Researcher: The target is the N-terminal domain of a phage replication protein O, a protein that helps start copying of the phage's DNA. The binder is a 92-residue minibinder. Here are both sequences.
Target sequence: MVAVRHLSLVPSEPIQEYSERKVADTDDGFIMLAMTLYEELIGANLTRNQAKVAHAVCRKTYGFKKKMDRIADSQLAEICRISRPKANIAKNELISMNILLKEGSRIGPNKNISEWRIPDCNQIGNIVTKAVTKNVTKPVTQGVTKTEHTKDIIQNIKDITPISPEGNDSVDQKSKPEKPKSTRKKSSPVQFDHQRFIDTWNCKADQYGLPRMNVITKTAEDGINRLYRSHVKYCKQTGKEPADVDTMINGYIEFGYTPTQWACGKNSDGKRFGIDTALTQKKIDEILSSED
Starting binder: SKRLNQLRQLLRMLRRQGLIEANFFQQIMDVTDDMEEAEPEEYDGVEEELFEMLDELNRELARRAPAQADRLKGLMFMMKDQPDPEERRRRQ

This is the structural model for those sequences.
Amino acid sequence: MVAVRHLSLVPSEPIQEYSERKVADTDDGFIMLAMTLYEELIGANLTRNQAKVAHAVCRKTYGFKKKMDRIADSQLAEICRISRPKANIAKNELISMNILLKEGSRIGPNKNISEWRIPDCNQIGNIVTKAVTKNVTKPVTQGVTKTEHTKDIIQNIKDITPISPEGNDSVDQKSKPEKPKSTRKKSSPVQFDHQRFIDTWNCKADQYGLPRMNVITKTAEDGINRLYRSHVKYCKQTGKEPADVDTMINGYIEFGYTPTQWACGKNSDGKRFGIDTALTQKKIDEILSSED
Amino acid sequence: SKRLNQLRQLLRMLRRQGLIEANFFQQIMDVTDDMEEAEPEEYDGVEEELFEMLDELNRELARRAPAQADRLKGLMFMMKDQPDPEERRRRQ
């Protein structure tokens, strides 16, 4: 007879209003943290949120005997009892100060205290001084209800989104060894893994009952070129790096393209349409553009 | 959203195949929920967190299951061009 919570034992604690006895006891758990690290975090000139997040990271790493771990911003926010955006900001500030180390999605405290770099203006007092000076130089309407500058910045971000895909247009459509016009050469035909693309389409086609592809026809090859060039153009417009060819074209088919009921045979002729319909410029634009 | 549902489906398949650790899987799933519920001011932070986790997952997959890593990478590219929630609501 083994009671899970020692119900076979005589719990002597009062149950009523203190049924769980809210006493912090090491018998309920503890973390092993180097005293020097703990003391340096106490004494560091950190903002309130930075200090909270640093301790939360210690809890989520050394509290599980790890140097680093994957810690979601929502977990930091919950422990720190601050909003998720404030937790994210404080985390990134700590990383920039070398108080936290980051390896991919893993973060952890930096035990090498000599590597910490806390700006002199990090304290609230220093921040206030800088903020006052900055506000004076800007006639911030203060909308302190809200600064119109913030709205302007947001609108500028939206307007800047349409970046011209210069690289897309500068690639020649026809490749020649001569490159005297290196600025705006037409792109060469896209090189890709033919069998991989065929397999990707045929998997989709089997899923929806569409015509399979046995070979890359000229029309399909033209469509694939159109697809990749559209991708590169869009990436240039948005300031992003293009994906490699095979990743992009196979991702488009697997995750981007969803056949319409019309393409699946729900039309007057009952015809089902294959890869060429998926690669029309109209469909590509629909899937890759912000219209989707 | 469609892209987030595709991601969740791929993640569940990876989890069933033992290609993703249970705690990591759950953390990513939680962030996808947060992304659907994010306020406009939160969206960039949640999106950054999600893609950092997906990049790490992709690197881990590249060693063990390169085909799955390529699929995840393709989905990540399709997701990066999604408008933020506020823009999507405005375009409604």
What does the target site look like?

Modeller: It is a mixed surface. One part, around Asp69 to Gln75 plus Arg84 and Arg106, is polar and charged. Another, from about His231 to Thr258, adds aromatic and nonpolar side chains such as Tyr234 and Phe255, and the stretch from Ile287 to Asp292 lies at its edge. Every structure here, and every verdict of more, less or equally likely to bind, is a computed estimate, not a measurement. The starting design is the first current lead, and the model can't place it on the target with confidence.

Researcher: Take Arg3Lys/Leu75Gln first. Arg3 is in the binder's helix 1 and Leu75 in helix 4. What happens?

Modeller: The design is less likely to bind, by the model, so the current lead stays. Neither version has a trustworthy placement, so no contacts explain the drop. Arg3Lys keeps its positive charge, while Leu75Gln swaps a nonpolar side chain for a polar one. Position 75 may need leucine's own size and nonpolar character, but the pair doesn't separate the two mutations.

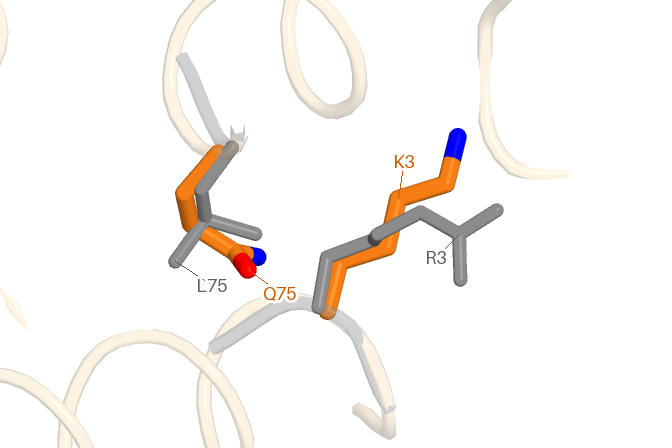
Arg3Lys/Leu75Gln in close-up, with the old side chains gray and the new ones orange; no target residue is close enough to be drawn. Throughout, dashed lines are the polar contacts of just the one model drawn; some don't hold up in repeat predictions, and the text doesn't count them.

Researcher: And Arg71Val, also in helix 4?

Modeller: By the model, this design too is less likely to bind than the current lead, which is kept. The pose is uncertain before and after, so there is no contact to point to. Valine is shorter and uncharged, and losing the positive charge may be what hurts.

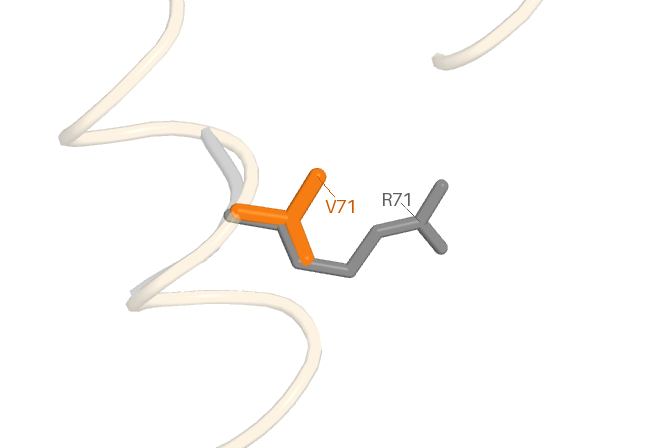
Close-up of Arg71Val; no target residue is close enough to be drawn.

Researcher: What does Glu21Tyr do, in the loop after helix 1?

Modeller: It makes no real difference: the design is neither more nor less likely to bind, by the model, and the lead is unchanged. The glutamate has no reliable contacts to compare, and the new tyrosine holds none steadily. An acid has become a large aromatic residue, with no visible gain in exchange.

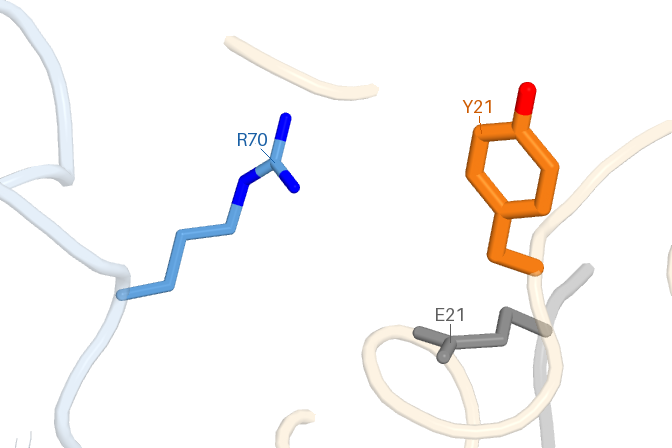
Close-up of Glu21Tyr with the target's Arg70.

Researcher: Arg59Lys is a gentler mutation, in helix 3. Does it matter?

Modeller: The model rates this design as likely to bind as the current lead, which remains in place. No dependable contact is seen for either residue. Both side chains are long and positively charged, which may be why so little changes.

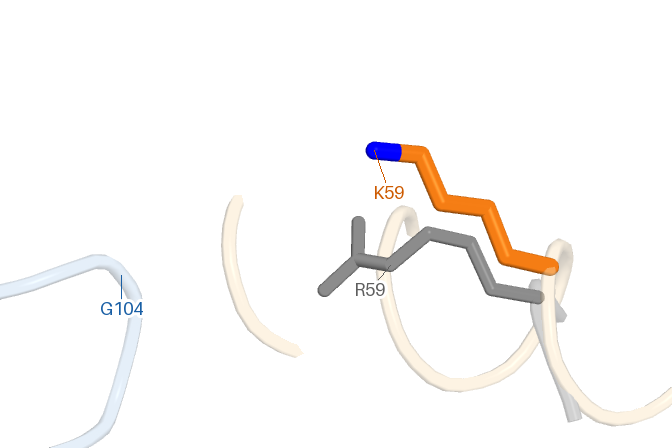
Close-up of Arg59Lys with the target's Gly104.

Researcher: Then Phe24Leu/Arg59Glu, which trims an aromatic residue in helix 2 and reverses the charge at position 59?

Modeller: Again the design is about equally likely to bind, by the model, and isn't carried forward. The placement is too unsure to show what either residue touches. Two sizeable changes leave the prediction level, though opposing effects could be cancelling out.

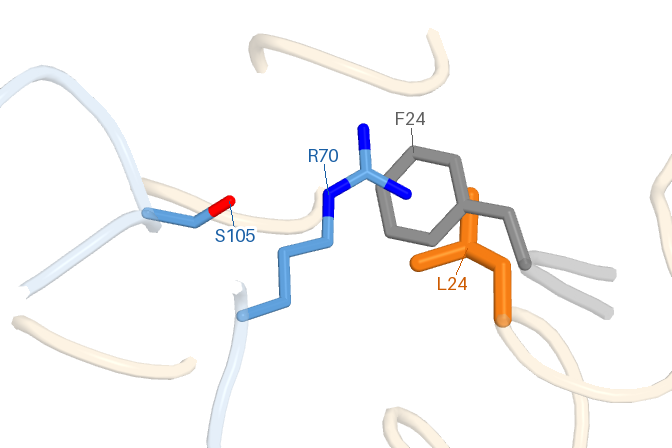
Close-up of the Phe24Leu mutation, with the target's Arg70 and Ser105.

Researcher: What if position 24 stays aromatic, as in Phe24Tyr/Arg90Trp? Arg90 is in helix 5, near the end of the chain.

Modeller: That design is less likely to bind, by the model, and the lead holds. Phe24Tyr only adds a hydroxyl, while Arg90Trp trades a positive charge for a bulky aromatic ring. The contacts can't say which mutation is responsible.

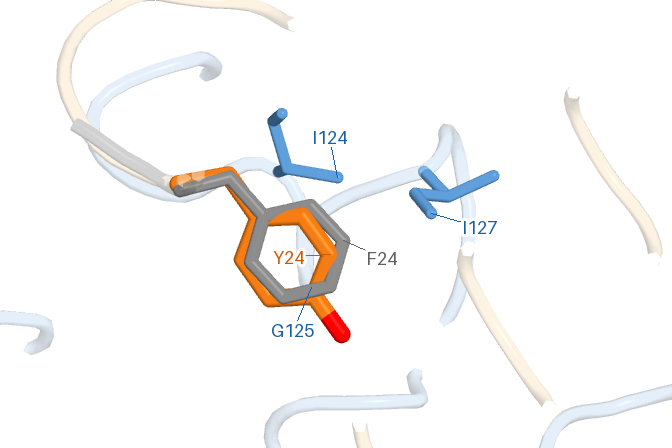
Close-up of the Phe24Tyr mutation, with the target's Ile124, Gly125 and Ile127.

Researcher: Next to it, Arg91Asn removes a charge. How does that fare?

Modeller: No better and no worse: the design is as likely to bind as the current lead, by the model, so nothing is carried forward. Neither side chain has a contact that can be relied on. One positive charge fewer in this arginine-rich tail appears to be tolerated.

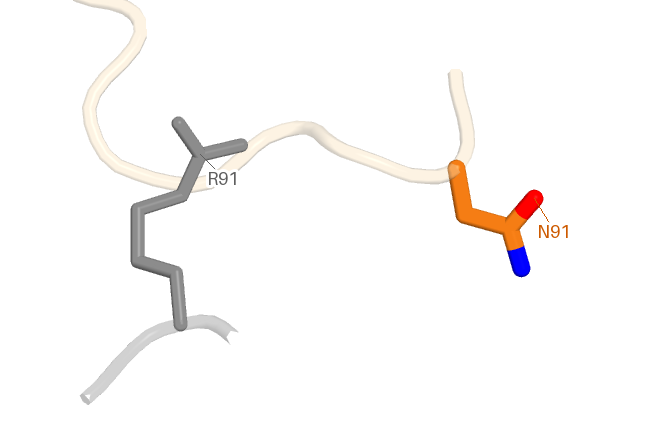
Close-up of Arg91Asn; no target residue is close enough to be drawn.

Researcher: Glu52Leu/Leu75Phe adds nonpolar surface in helices 3 and 4. Does it help?

Modeller: No, the model makes this design less likely to bind, and the lead stays. There is still no firm pose to read. Phenylalanine at 75 is nonpolar but larger than leucine, so size may matter there as well as polarity. Glu52Leu, which removes a negative charge, could equally be the cause.

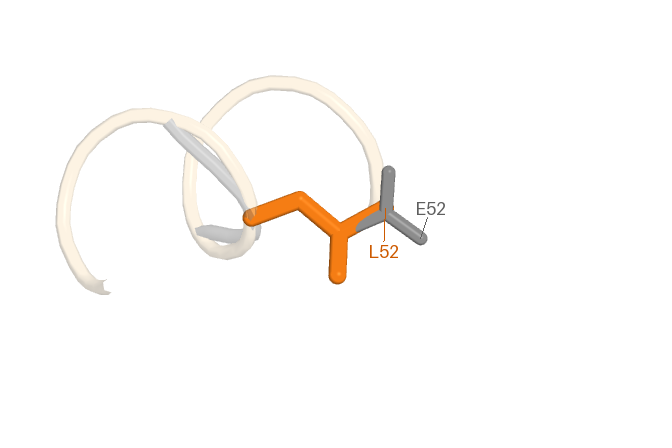
Close-up of the Glu52Leu mutation; no target residue is close enough to be drawn.

Researcher: Phe24Leu returns in Phe24Leu/Gly74Leu, this time with a glycine in helix 4 replaced. What is the verdict?

Modeller: Less likely to bind, by the model, so the mutations are dropped. Contacts offer no explanation. Phe24Leu was also present in the neutral pair with Arg59Glu, which leans suspicion towards the added bulk of Gly74Leu without proving it.

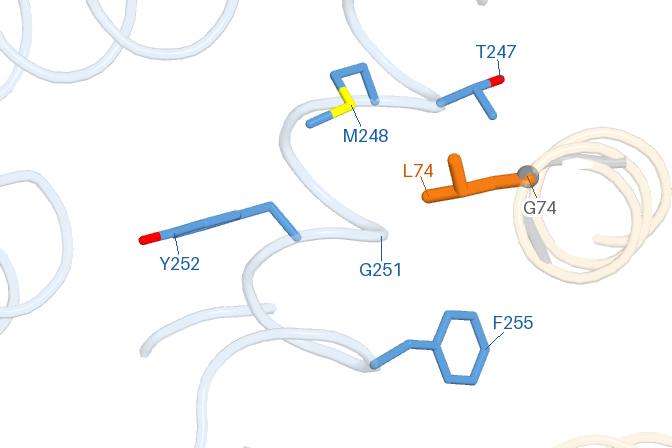
Close-up of the Gly74Leu mutation, with the target's Thr247, Met248, Gly251, Tyr252 and Phe255.

Researcher: And Glu56Asp/Met78Glu, in helices 3 and 4?

Modeller: This design is also less likely to bind, by the model, and the current lead is unchanged. The poses are not firm enough to blame a lost contact. Glu56Asp keeps the negative charge on a shorter side chain, whereas Met78Glu puts a charge where there was a nonpolar one. The second is the harsher change, but the two aren't tested apart.

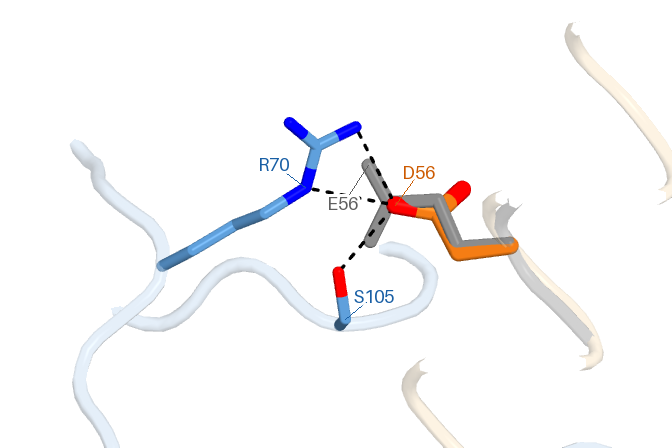
Close-up of the Glu56Asp mutation, with the target's Arg70 and Ser105.

Researcher: Position 71 comes up again, with Arg71Pro. Does proline do any better than valine?

Modeller: It doesn't: the design is less likely to bind than the current lead, by the model. Without a settled pose, no contact accounts for it. Like valine, proline lacks arginine's positive charge, and it also tends to disrupt helices.

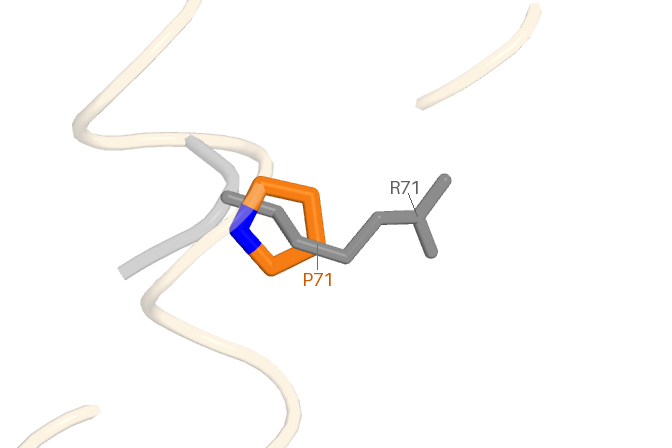
Close-up of Arg71Pro; no target residue is close enough to be drawn.

Researcher: What about Leu75Tyr on its own?

Modeller: The model finds this design less likely to bind, and the lead is kept. The contacts remain unreadable, but here the mutation stands alone, so the drop belongs to position 75. Tyrosine is both larger and more polar than leucine, which fits the idea that this position prefers leucine itself.

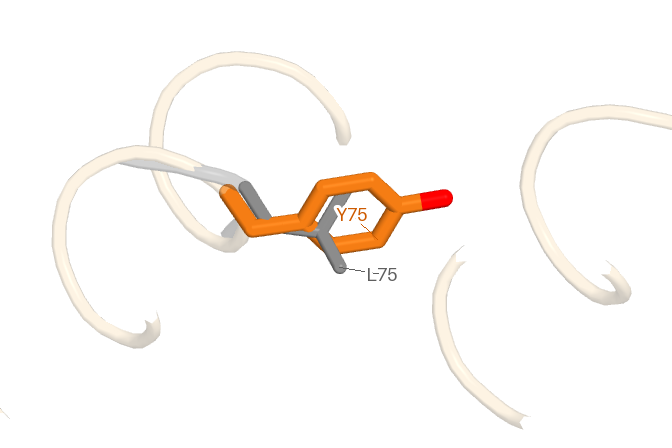
Close-up of Leu75Tyr; no target residue is close enough to be drawn.

Researcher: Gln6Tyr puts an aromatic residue in helix 1. How does it do?

Modeller: It too is less likely to bind, by the model, and goes no further. Neither glutamine nor tyrosine has a contact placed with confidence. Tyrosine is bulkier and loses the amide group, and either could count against it.

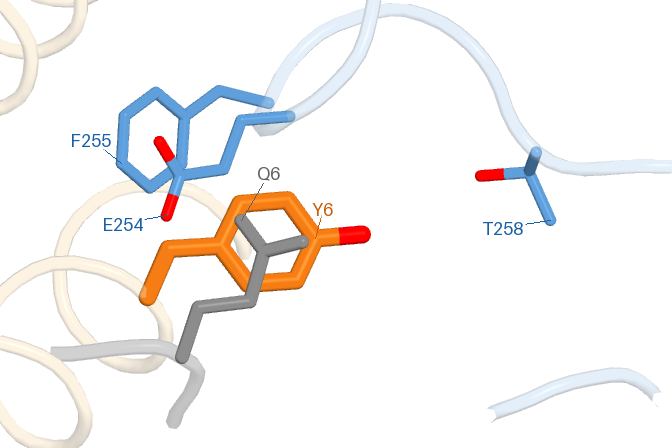
Close-up of Gln6Tyr with the target's Glu254, Phe255 and Thr258.

Researcher: And Gln27Arg/Arg91Ile, which adds a positive charge in helix 2 and removes one from the tail?

Modeller: The design is less likely to bind, by the model, so the lead stands. No reliable contacts exist to divide the blame. Losing the charge at 91 was harmless with asparagine, so charge alone is a weak explanation there; nonpolar isoleucine or the new Arg27 may be at fault.

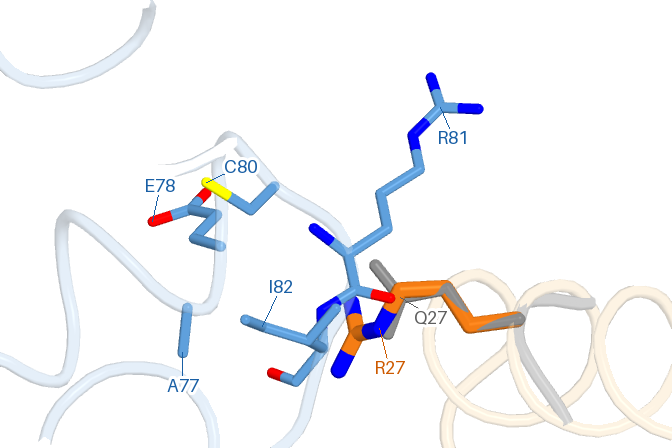
Close-up of the Gln27Arg mutation, with the target's Ala77, Glu78, Cys80, Arg81 and Ile82.

Researcher: Leu19Asp/Glu42Tyr changes a loop residue and one in helix 3. What does the model say?

Modeller: This design is much more likely to bind, by the model, and becomes the current lead, with both mutations carried forward. Yet neither Asp19 nor Tyr42 keeps a steady contact with the target, so the interface doesn't explain the jump. An indirect effect on the binder itself is possible, and the credit can't be divided.

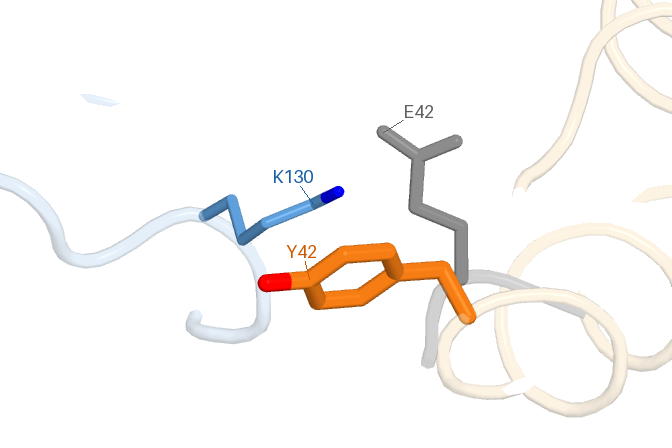
Close-up of the Glu42Tyr mutation, with the target's Lys130.

Researcher: On that lead, what does Asp81Phe/Arg88Lys do, at the end of helix 4 and in helix 5?

Modeller: The design is more likely to bind, by the model, and it takes over as the current lead. Asp81 has only marginal contact with the target's Lys240 and Glu291. Phe81 instead packs against His231, Tyr234, Cys235, Lys240 and Leu288, a largely aromatic and nonpolar patch that probably suits it better than a charge. Position 88 has no steady contact before or after. The pose also shifts: Met78 now packs on Gly251 and Phe255, and the Gln82 side chain hydrogen-bonds to the backbone of Ile287. Phe81 has the visible new contacts, but the mutations come as a pair.

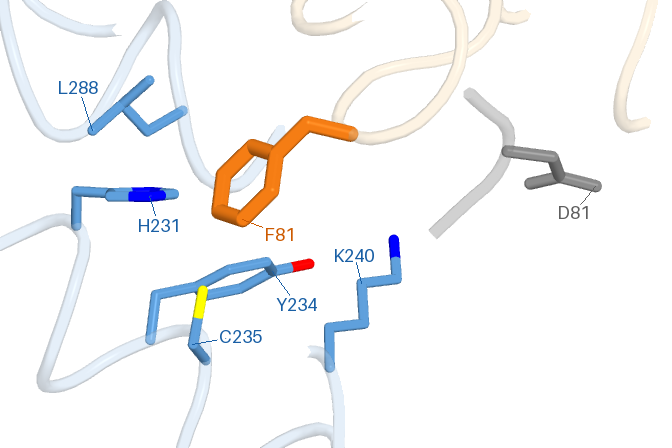
Close-up of the Asp81Phe mutation, with the target's His231, Tyr234, Cys235, Lys240 and Leu288.

Researcher: Gln82Tyr is right beside it, in the loop after helix 4. Does it give up that hydrogen bond?

Modeller: It does, and still the design is much more likely to bind, by the model, and becomes the current lead. Gln82 bonds to the backbone of Ile287 and packs on that residue. Tyr82 hydrogen-bonds to His231 and packs on His231, Tyr234 and Leu288. A side chain both aromatic and polar likely suits this patch. The pose moves again: Lys2 bonds to the backbone of Gly256, Phe77 packs on Thr247, and the backbone of Phe81 bonds to Tyr234. In return, Lys73 loses its packing on Thr247 and Phe81 its packing on Tyr234.

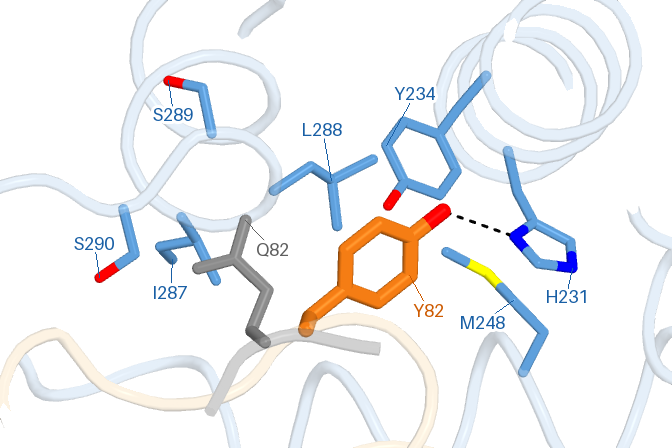
Close-up of Gln82Tyr with the target's His231, Tyr234, Met248, Ile287, Leu288, Ser289 and Ser290.

Researcher: Which design is the best overall, then?

Modeller: This last one, carrying Leu19Asp, Glu42Tyr, Asp81Phe, Arg88Lys and Gln82Tyr. It is much more likely to bind than the start, by the model, and its predicted pose is now a confident one.
Final binder: SKRLNQLRQLLRMLRRQGDIEANFFQQIMDVTDDMEEAEPEYYDGVEEELFEMLDELNRELARRAPAQADRLKGLMFMMKFYPDPEEKRRRQ

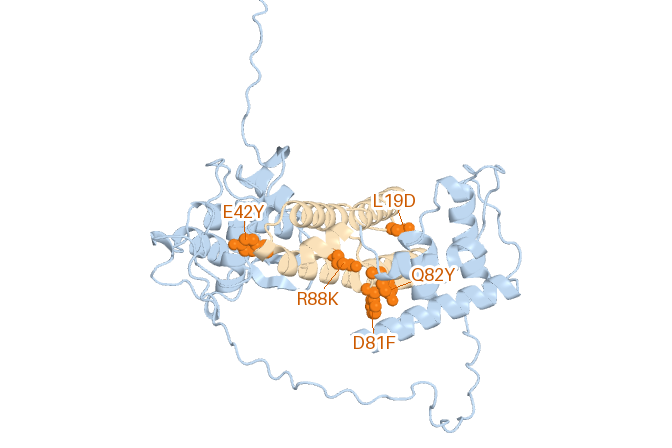
The whole final complex, with the target pale blue, the binder pale orange and the side chains that differ from the start as orange spheres.

Researcher: So what does this target want from a binder?

Modeller: The predictions favor a nonpolar and aromatic ridge along the end of helix 4. Leu75 and Met78 pack on Phe255, Phe77 on His231 and Thr247, Phe81 on His231 and Cys235, and Tyr82 on His231, Tyr234 and Leu288. Position 82 has the clearest support, because its mutation was tested alone; the case for Phe81 is shared with Arg88Lys. Leucine looks best at 75, since glutamine, phenylalanine and tyrosine all came with a drop.

Around that ridge, charges should oppose the target's. Acids suit the arginines: Glu56 and Glu60 pair with Arg70, Asp34 and Glu37 with Arg84, and Asp70 with Arg196. Basic residues suit the acids: Arg71 pairs with Glu254, Lys73 with Asp244 and Lys88 with Glu291. In helices 1 and 2, polar side chains such as Gln6, Asn23 and Gln27 hydrogen-bond to the target's backbone.

The predictions advise against replacing Arg71 with valine or proline, or Gln6 with tyrosine. They also give reason for caution about a charge at 78 or bulk at 74, though those were only tried in pairs. Positions 59 and 91 look more forgiving, at least for lysine at 59 and asparagine at 91. And the large gain with Leu19Asp/Glu42Tyr is a reminder that contacts with the target don't explain everything.